The target was the yeast single-strand telomeric DNA-binding protein GBP2.

Target sequence: GSHIDETAAKFTEGVNPGGDRNCFIYCSNLPFSTARSDLFDLFGPIGKINNAELKPQENGQPTGVAVVEYENLVDADFCIQKLNNYNYGGCSLQISYARRD

Starting nanobody binder, numbered sequentially along the chain: QVQLQESGGGLVQAGGSLRLSCAASGSGLIISYMGWYRQAPGKEREFVAGISIRGGTDYADSVKGRFTISRDNDTVYLQMNSLKPEDTAVYYCAAIPLGYSRSSSRNRYWGQGTQVTVSS

Predicted complex (target, then binder):
Amino acid sequence: GSHIDETAAKFTEGVNPGGDRNCFIYCSNLPFSTARSDLFDLFGPIGKINNAELKPQENGQPTGVAVVEYENLVDADFCIQKLNNYNYGGCSLQISYARRD
Amino acid sequence: QVQLQESGGGLVQAGGSLRLSCAASGSGLIISYMGWYRQAPGKEREFVAGISIRGGTDYADSVKGRFTISRDNDTVYLQMNSLKPEDTAVYYCAAIPLGYSRSSSRNRYWGQGTQVTVSS
Repeated sequence: GSHIDETAAKFTEGVNPGGDRNCFIYCSNLPFSTARSDLFDLFGPIGKINNAELKPQENGQPTGVAVVEYENLVDADFCIQKLNNYNYGGCSLQISYARRD
Repeated sequence: QVQLQESGGGLVQAGGSLRLSCAASGSGLIISYMGWYRQAPGKEREFVAGISIRGGTDYADSVKGRFTISRDNDTVYLQMNSLKPEDTAVYYCAAIPLGYSRSSSRNRYWGQGTQVTVSS
């Protein structure tokens, strides 16, 4: 089975914006300086997070993308309501339900 | 970026009540946590009560059962009942925007304070 250290890449691989309602959130347009711990400061006050990961760099450049899994569906709803288009670090966040292709 | 405006302070007899209000305004920030602190003459500023964006509350032991914090969007209220002379202080509103650590002083905002005086 997967090890805990097979983490950000597997969690974010194949994940895209614009999914149907579910507990996974796709967030793009994050400041390139964002660390994983910043995700918990940003998304944590909304509700209980099962996992949150930054999509790994592509071609040496940060993607500005994160995937967040909330424990409760209503918290994913609240996240989109509160954080879509939120100005964070000079960037307007783009948040929707995630989908896995 | 965030401006906080307190109101509702004043002079009241011991045993009386006051209701403090604090409205947050500013450039597009969402407030994850709002609270009240107070500073009496010769003492350090102390926590009184706090409330999160999801409505969870916390109180200093000295005010439990007498004070009630509530929140409507970015306006926070403190209902203060059974006031004592020991509650005399300047009361400050505080706010922390969503996405910022509580440990960073740059990201915690303070109001100018409102005087509460409880006469014996």

All structures and effects on binding described here were computed rather than measured.

## Mutant 1: positions 32, 99 and 100

The binder received alanine in place of Ser32, leucine in place of Gly99 and isoleucine in place of Tyr100. Ser32, in CDR1, had rested on the target's Pro45. In CDR3, Gly99 had made a backbone hydrogen bond with the target's Asp41, which Tyr100 only grazed.

The mutant ranked worse, leaving the starting design as the incumbent. No reliable pose emerged, so the contacts could not explain why.

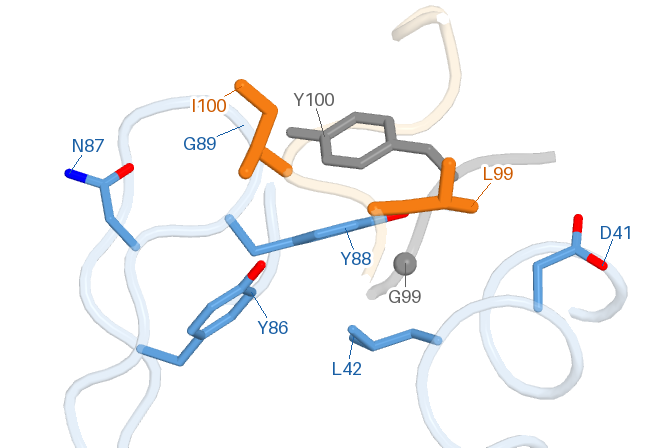
Leucine in place of Gly99 and isoleucine in place of Tyr100 near target Asp41 and Tyr86, with old side chains gray, new ones orange and target residues blue. Each close-up shows one of several predicted models, with close polar atoms joined by dashes; some don't hold up in repeat predictions, and the text doesn't count them.

## Mutant 2: positions 54 and 107

The swaps were glycine in place of Arg54 and aspartate in place of Asn107. Arg54, in CDR2, had lain against the target's Ile46 and Phe78, hydrogen-bonded to the Ile46 backbone and formed a salt bridge with Asp75. Asn107 had no lasting contact.

Computed binding went up, and this mutant became the incumbent. Gly54 and Ser52 both hydrogen-bonded to the backbone of target Pro45, and Ser52 and Tyr33 settled against that proline, although Leu98 lost its hydrogen bond to target Tyr86. Removing the long side chain may have let CDR2 sit closer. Asp107 stayed off the interface, but its contribution was not isolated.

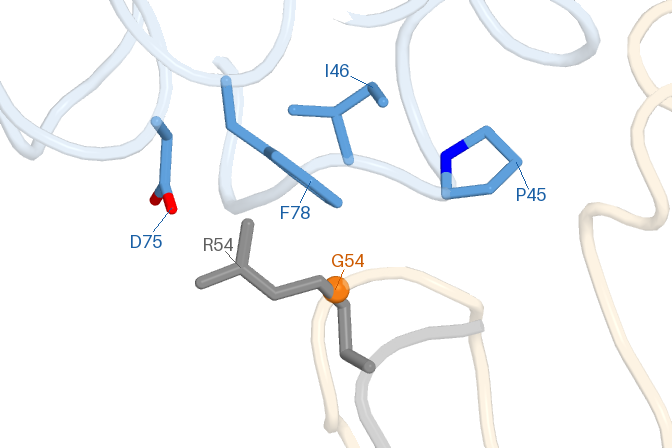
Glycine in place of Arg54, with target Pro45, Ile46, Asp75 and Phe78.

## Mutant 3: positions 30, 32 and 52

This mutant carried leucine in place of Ile30, lysine in place of Ser32 and threonine in place of Ser52. Ile30 had touched the target's Tyr86 and bonded to it through the backbone. Both serines had contacted target Pro45.

The calculation favored it, making it the new incumbent. The swapped positions kept their contacts, and Leu30 also reached target Lys82. The pose shifted: Tyr100 met the target's Pro31 and Ser33, and Leu98 regained its bond to target Tyr86, while some packing at target Pro45 and Ile46 disappeared. The gain probably reflected this reseating of CDR3.

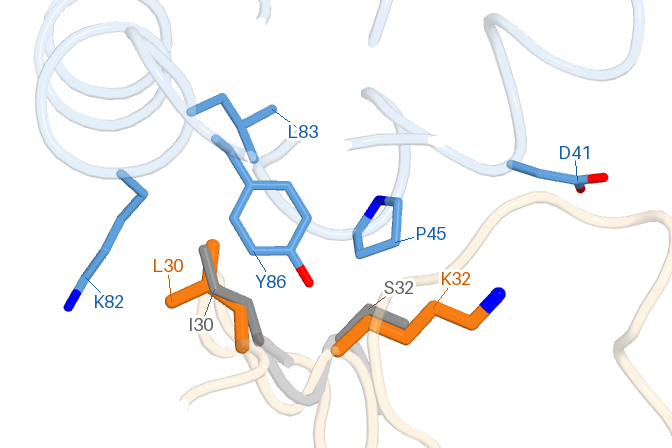
Leucine in place of Ile30 and lysine in place of Ser32, with target Pro45, Lys82 and Tyr86.

## Mutant 4: positions 32, 54 and 100

Here the binder had tyrosine in place of Lys32, threonine in place of Gly54 and glutamate in place of Tyr100. Lys32 and Gly54 had contacted the target's Pro45. Tyr100 had nestled against target Pro31, Tyr88 and Gly89, hydrogen-bonding to Ser33 and Thr34.

By the model, this mutant was far less likely to bind, and it had no dependable pose. Putting a charge where an aromatic ring had fitted was one plausible cause.

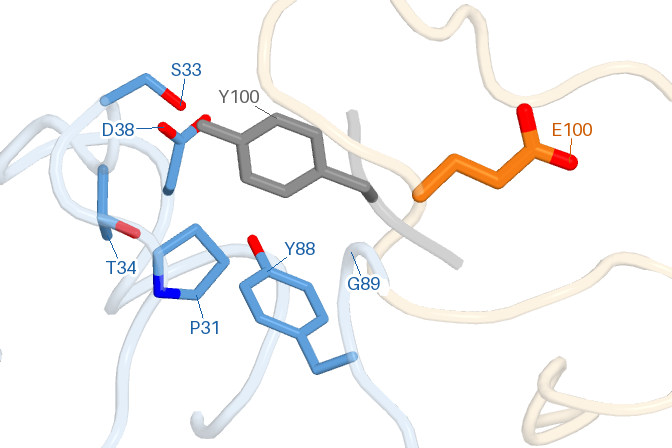
Glutamate in place of Tyr100, with target Pro31, Ser33, Tyr88 and Gly89.

## Mutant 5: positions 52, 53 and 100

The swaps put serine in place of Thr52, asparagine in place of Ile53 and phenylalanine in place of Tyr100. Thr52 had bonded to the target's Pro45, Ile53 had leaned on target Pro45 and Phe78, and Tyr100 had bonded to target Ser33 and Thr34.

Computed binding fell sharply. With the pose unresolved, the loss of the tyrosine hydroxyl and of the hydrophobic isoleucine both remained suspects.

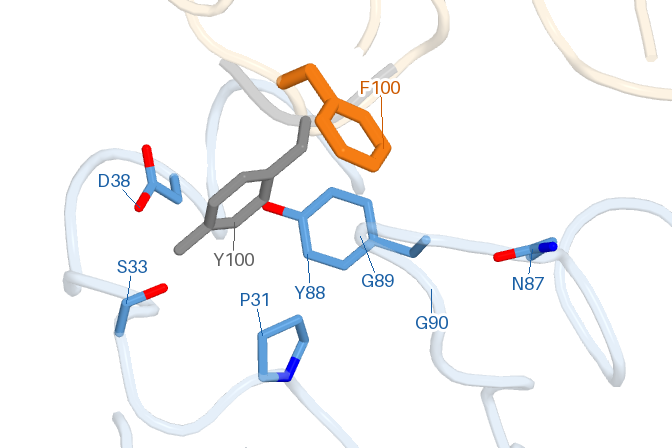
Phenylalanine in place of Tyr100, with target Pro31, Ser33, Tyr88 and Gly89.

## Mutant 6: positions 32, 98 and 100

The binder took arginine in place of Lys32, phenylalanine in place of Leu98 and tryptophan in place of Tyr100. The old residues had touched, respectively, the target's Pro45, its Leu42 and Tyr86, and its loops around Ser33 and Tyr88.

The mutant was predicted to bind much more weakly. Arg32 added a bond to the target's Asp41 backbone, and Phe98 spread onto target Pro45 and Leu83. Trp100 still packed but made no hydrogen bonds, suggesting that extra bulk could not replace tyrosine's polar contacts.

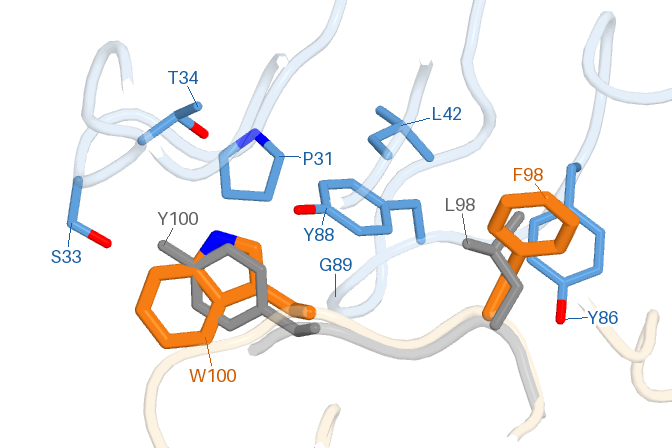
Tryptophan in place of Tyr100 and phenylalanine in place of Leu98, with target Ser33, Leu42, Tyr86 and Tyr88.

## Mutant 7: positions 54 and 101

This mutant had glutamine in place of Gly54 and aspartate in place of Ser101. Gly54 had bonded to the target's Pro45 backbone, and Ser101 to target Asp38.

It ranked far worse. Gln54 reached the target's Ile46, Phe78 and Asp75, but both it and Thr52 let go of Pro45, and Tyr100 lost its bond to target Thr34. Asp101 made no steady contact, perhaps repelled by target Asp38.

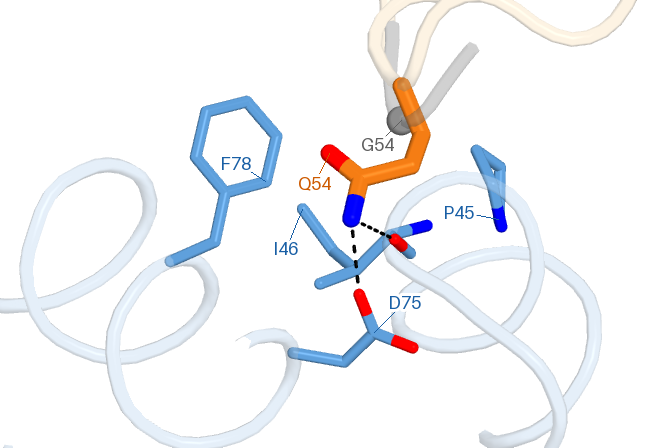
Glutamine in place of Gly54, with target Pro45, Ile46, Asp75 and Phe78.

## Mutant 8: positions 29, 33 and 99

The swaps were methionine in place of Leu29, phenylalanine in place of Tyr33 and serine in place of Gly99. Leu29 had only brushed the target's Tyr86, and Gly99 its Tyr88. Tyr33 had no lasting contact.

Predicted to bind more tightly, this mutant took over as the incumbent. The new residues remained just as peripheral, so the contacts did not explain the gain. An effect on loop shape was possible.

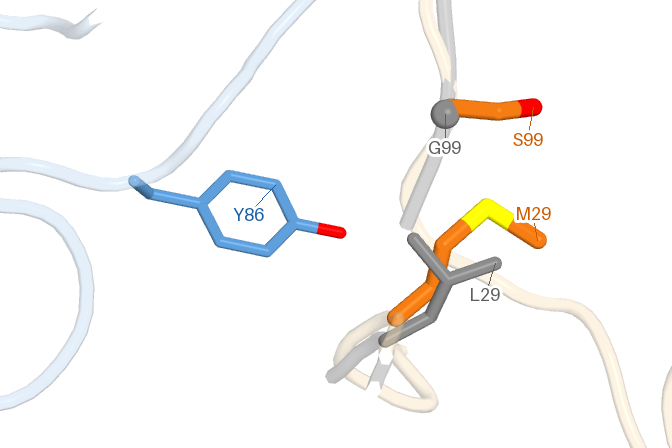
Serine in place of Gly99 and methionine in place of Leu29, with target Tyr86.

## Mutant 9: positions 99, 100 and 102

CDR3 received aspartate in place of Ser99, glycine in place of Tyr100 and methionine in place of Arg102. Tyr100 had engaged the target's Pro31, Ser33, Tyr88 and Gly89. Ser99 had skimmed target Tyr88, and Arg102 target Ser33 and Asp38.

The calculation strongly disfavored this combination. Gly100 held nothing, and Asp99 and Met102 made only glancing contacts. The pose shifted, and Leu98 lost its bond to target Tyr86. Removing the tyrosine probably cost the loop an anchor.

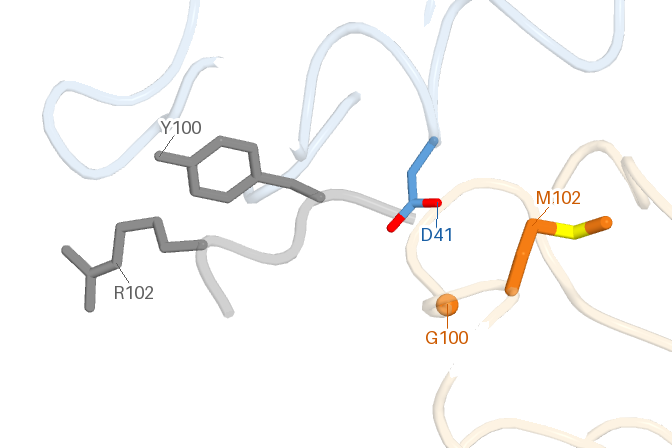
Glycine in place of Tyr100 and methionine in place of Arg102 near target Asp41, with the old binder laid onto the new pose.

## Mutant 10: positions 29 and 99

The binder carried arginine in place of Met29 and glycine in place of Ser99. The old residues had lightly touched the target's Tyr86 and Tyr88, respectively.

Computed binding went down steeply. Those light contacts persisted, but Tyr100 lost its bond to the target's Ser33 backbone. Glycine may have loosened the loop, although so small a contact change hardly accounted for the drop, and Arg29 could have contributed.

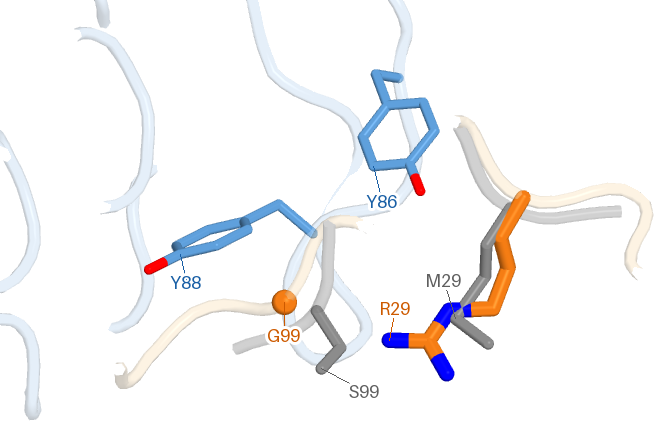
Glycine in place of Ser99 and arginine in place of Met29, with target Tyr86 and Tyr88.

## Mutant 11: positions 54, 98 and 105

This mutant combined glutamine in place of Gly54, tyrosine in place of Leu98 and arginine in place of Ser105. Gly54 had bonded to the target's Pro45, Leu98 had sat against target Leu42 and Tyr86, and Ser105 had no stable partner.

It was much less likely to bind, by the model. Tyr98 gained contacts with the target's Pro45 and Leu83 and a bond to its Leu42, while Arg105 stayed clear. However, Gln54 gave up target Pro45 for Ile46, Phe78 and Asp75, and Leu30 left target Lys82. The larger side chains may have disturbed the fit.

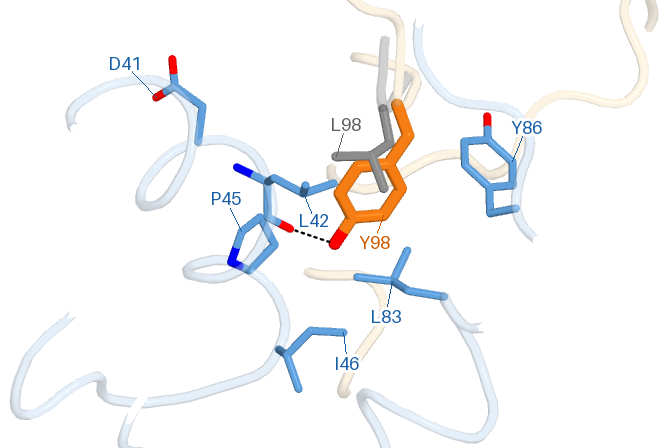
Tyrosine in place of Leu98, with target Leu42, Pro45, Leu83 and Tyr86.

## Mutant 12: positions 29, 53 and 100

The swaps placed phenylalanine in place of Met29, methionine in place of Ile53 and threonine in place of Tyr100. Met29 had grazed the target's Tyr86, Ile53 had touched target Pro45 and Lys82, and Tyr100 had spanned the target's Ser33 and Tyr88 loops.

The mutant ranked worse. Thr100 made only a backbone bond with target Gly89, Phe29 lost contact, and Leu30 lost its bond to target Tyr86. New contacts may have softened the loss: Met53 reached target Ile46 and Phe78, Ser99 target Tyr86, and Arg102 target Asp38.

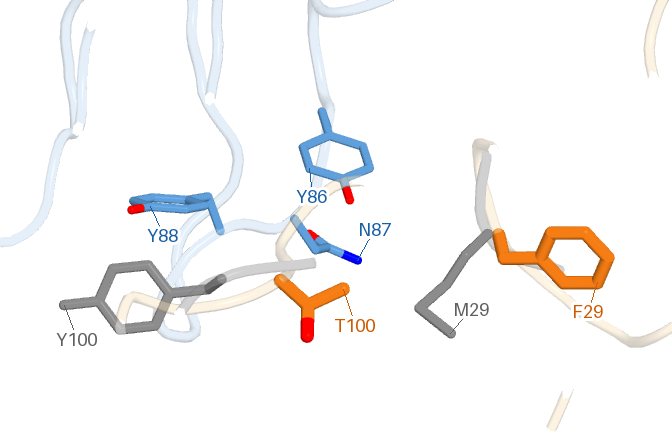
Threonine in place of Tyr100 and phenylalanine in place of Met29 near target Tyr86 and Tyr88, with the old binder laid onto the new pose.

## Mutant 13: positions 52, 54 and 100

The binder had lysine in place of Thr52, threonine in place of Gly54 and glutamate in place of Tyr100. Thr52 and Gly54 had bonded to the target's Pro45 backbone, and Tyr100 to target Ser33.

Much weaker binding was predicted, and no trustworthy pose was found. As in mutant 4, disturbing CDR2 and CDR3 together probably removed too much support.

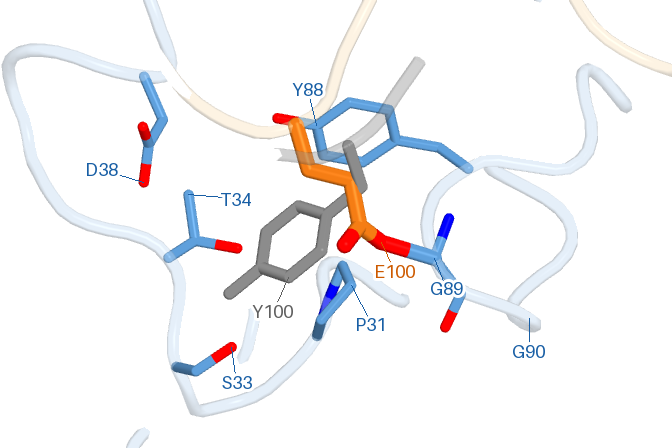
Glutamate in place of Tyr100, with target Pro31, Ser33, Thr34 and Tyr88.

## Mutant 14: positions 54, 99 and 101

This mutant introduced serine in place of Gly54, arginine in place of Ser99 and phenylalanine in place of Ser101. Gly54 had bonded to the target's Pro45, while the serines had brushed target Tyr88 and Asp38, respectively.

It was heavily disfavored by the calculation. Arg99 and Phe101 stayed marginal. Ser54 bonded to the target's Pro45 and Ile46 backbones and touched Phe78, but Thr52 lost its hold on target Pro45. Even a small side chain seemed to unsettle CDR2.

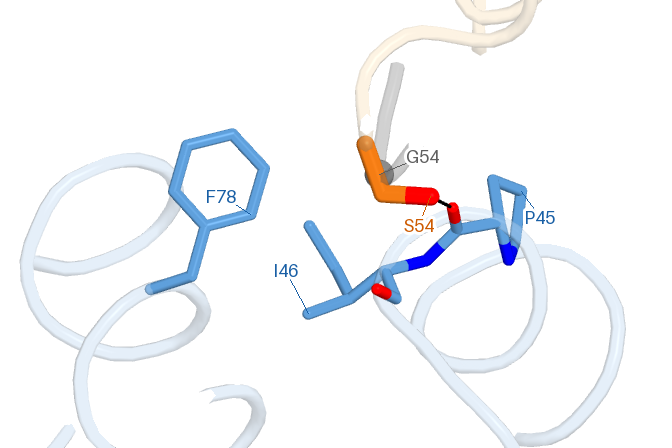
Serine in place of Gly54, with target Pro45, Ile46 and Phe78.

## Mutant 15: positions 54, 98 and 105

The swaps were serine in place of Gly54, alanine in place of Leu98 and aspartate in place of Ser105. Gly54 had bonded to the target's Pro45, Leu98 had contacted target Leu42 and Tyr86, and Ser105 had touched nothing consistently.

Computed binding dropped a long way. Ser54 bonded to target Pro45 and Ile46, yet Thr52 again lost its hydrogen bond. Ala98 kept target Tyr86 but fell short of Leu42, probably leaving a hydrophobic gap. Asp105 found no partner.

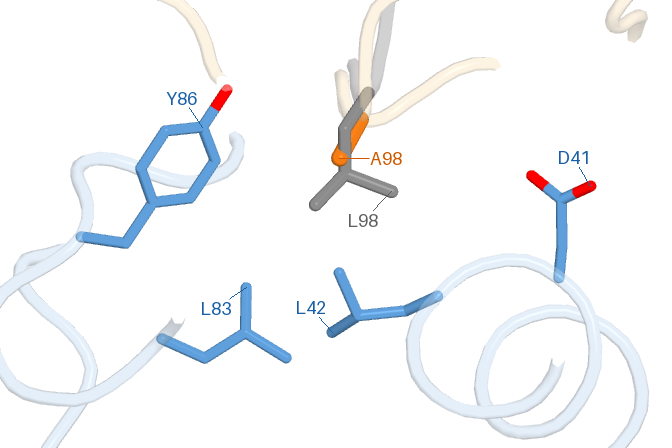
Alanine in place of Leu98, with target Leu42, Leu83 and Tyr86.

## Mutant 16: positions 30, 100 and 102

The binder received isoleucine in place of Leu30, tryptophan in place of Tyr100 and isoleucine in place of Arg102. Leu30 had touched the target's Lys82 and Tyr86, and Tyr100 its Pro31, Ser33, Tyr88 and Gly89. Arg102 had skimmed target Ser33 and Asp38.

This mutant ranked much worse. Ile30 lacked the backbone bond to target Tyr86, Trp100 retained only target Gly89, and Ile102 grazed target Asp41. Tryptophan again appeared to be a poor substitute for tyrosine.

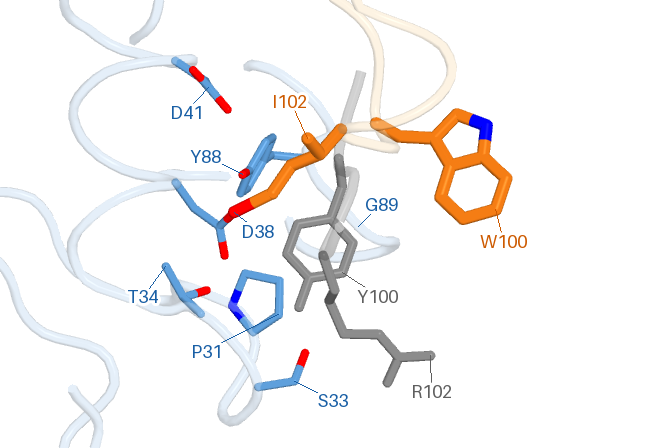
Tryptophan in place of Tyr100 and isoleucine in place of Arg102, with target Ser33, Asp41, Tyr88 and Gly89.

## Mutant 17: positions 32, 53 and 54

This mutant had valine in place of Lys32, leucine in place of Ile53 and asparagine in place of Gly54. Each old residue had contacted the target's Pro45, and Ile53 also its Lys82.

The model rated it far less likely to bind. Val32 stayed on target Pro45, but Leu53 moved to target Phe78 and Asn54 to target Ile46 and Phe78. Thr52 also came off the proline, and this displacement of CDR2 was the likely cost.

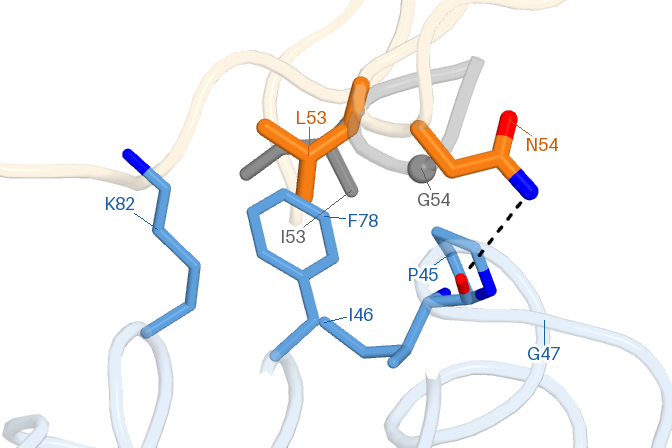
Leucine in place of Ile53 and asparagine in place of Gly54, with target Pro45, Ile46, Phe78 and Lys82.

## The final design

Mutant 8, which also carried the swaps of mutants 2 and 3, was the best overall. It ranked far better than the start and had a confidently predicted interface.

Final sequence: QVQLQESGGGLVQAGGSLRLSCAASGSGMLIKFMGWYRQAPGKEREFVAGITIGGGTDYADSVKGRFTISRDNDTVYLQMNSLKPEDTAVYYCAAIPLSYSRSSSRDRYWGQGTQVTVSS

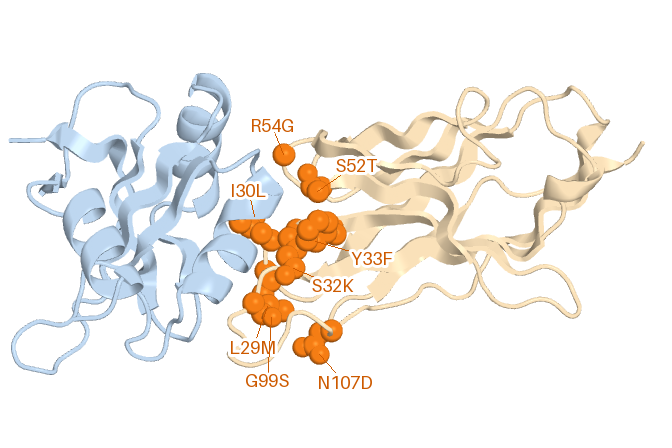
The whole final complex, with the target pale blue, the binder pale orange and side chains that differ from the start as orange spheres.

The predictions favored a binder that held the target in three places, although swaps always came in groups and individual roles remained inferences. At the target's helical Pro45, they favored a compact CDR2: a small hydroxyl-bearing residue such as Thr52, hydrophobic Ile53 and glycine at 54, with Lys32 alongside. Around the target's Tyr86, they favored medium aliphatic side chains, with Leu30 also reaching target Lys82, Leu98 reaching target Leu42, and both bonding to Tyr86 through their backbones. At the target's Pro31, Ser33, Tyr88 and Gly89, they favored Tyr100, which offered both an aromatic ring and a hydroxyl. Met29, Phe33, Ser99 and Asp107 were retained without a clear contact role.

The calculation disfavored every mutant that replaced Tyr100, restored a side chain at binder position 54, or made position 98 aromatic or alanine. Extra contacts were no guarantee of tighter predicted binding, especially when they came at the expense of the hydrogen bonds to the target's Pro45 and Ser33.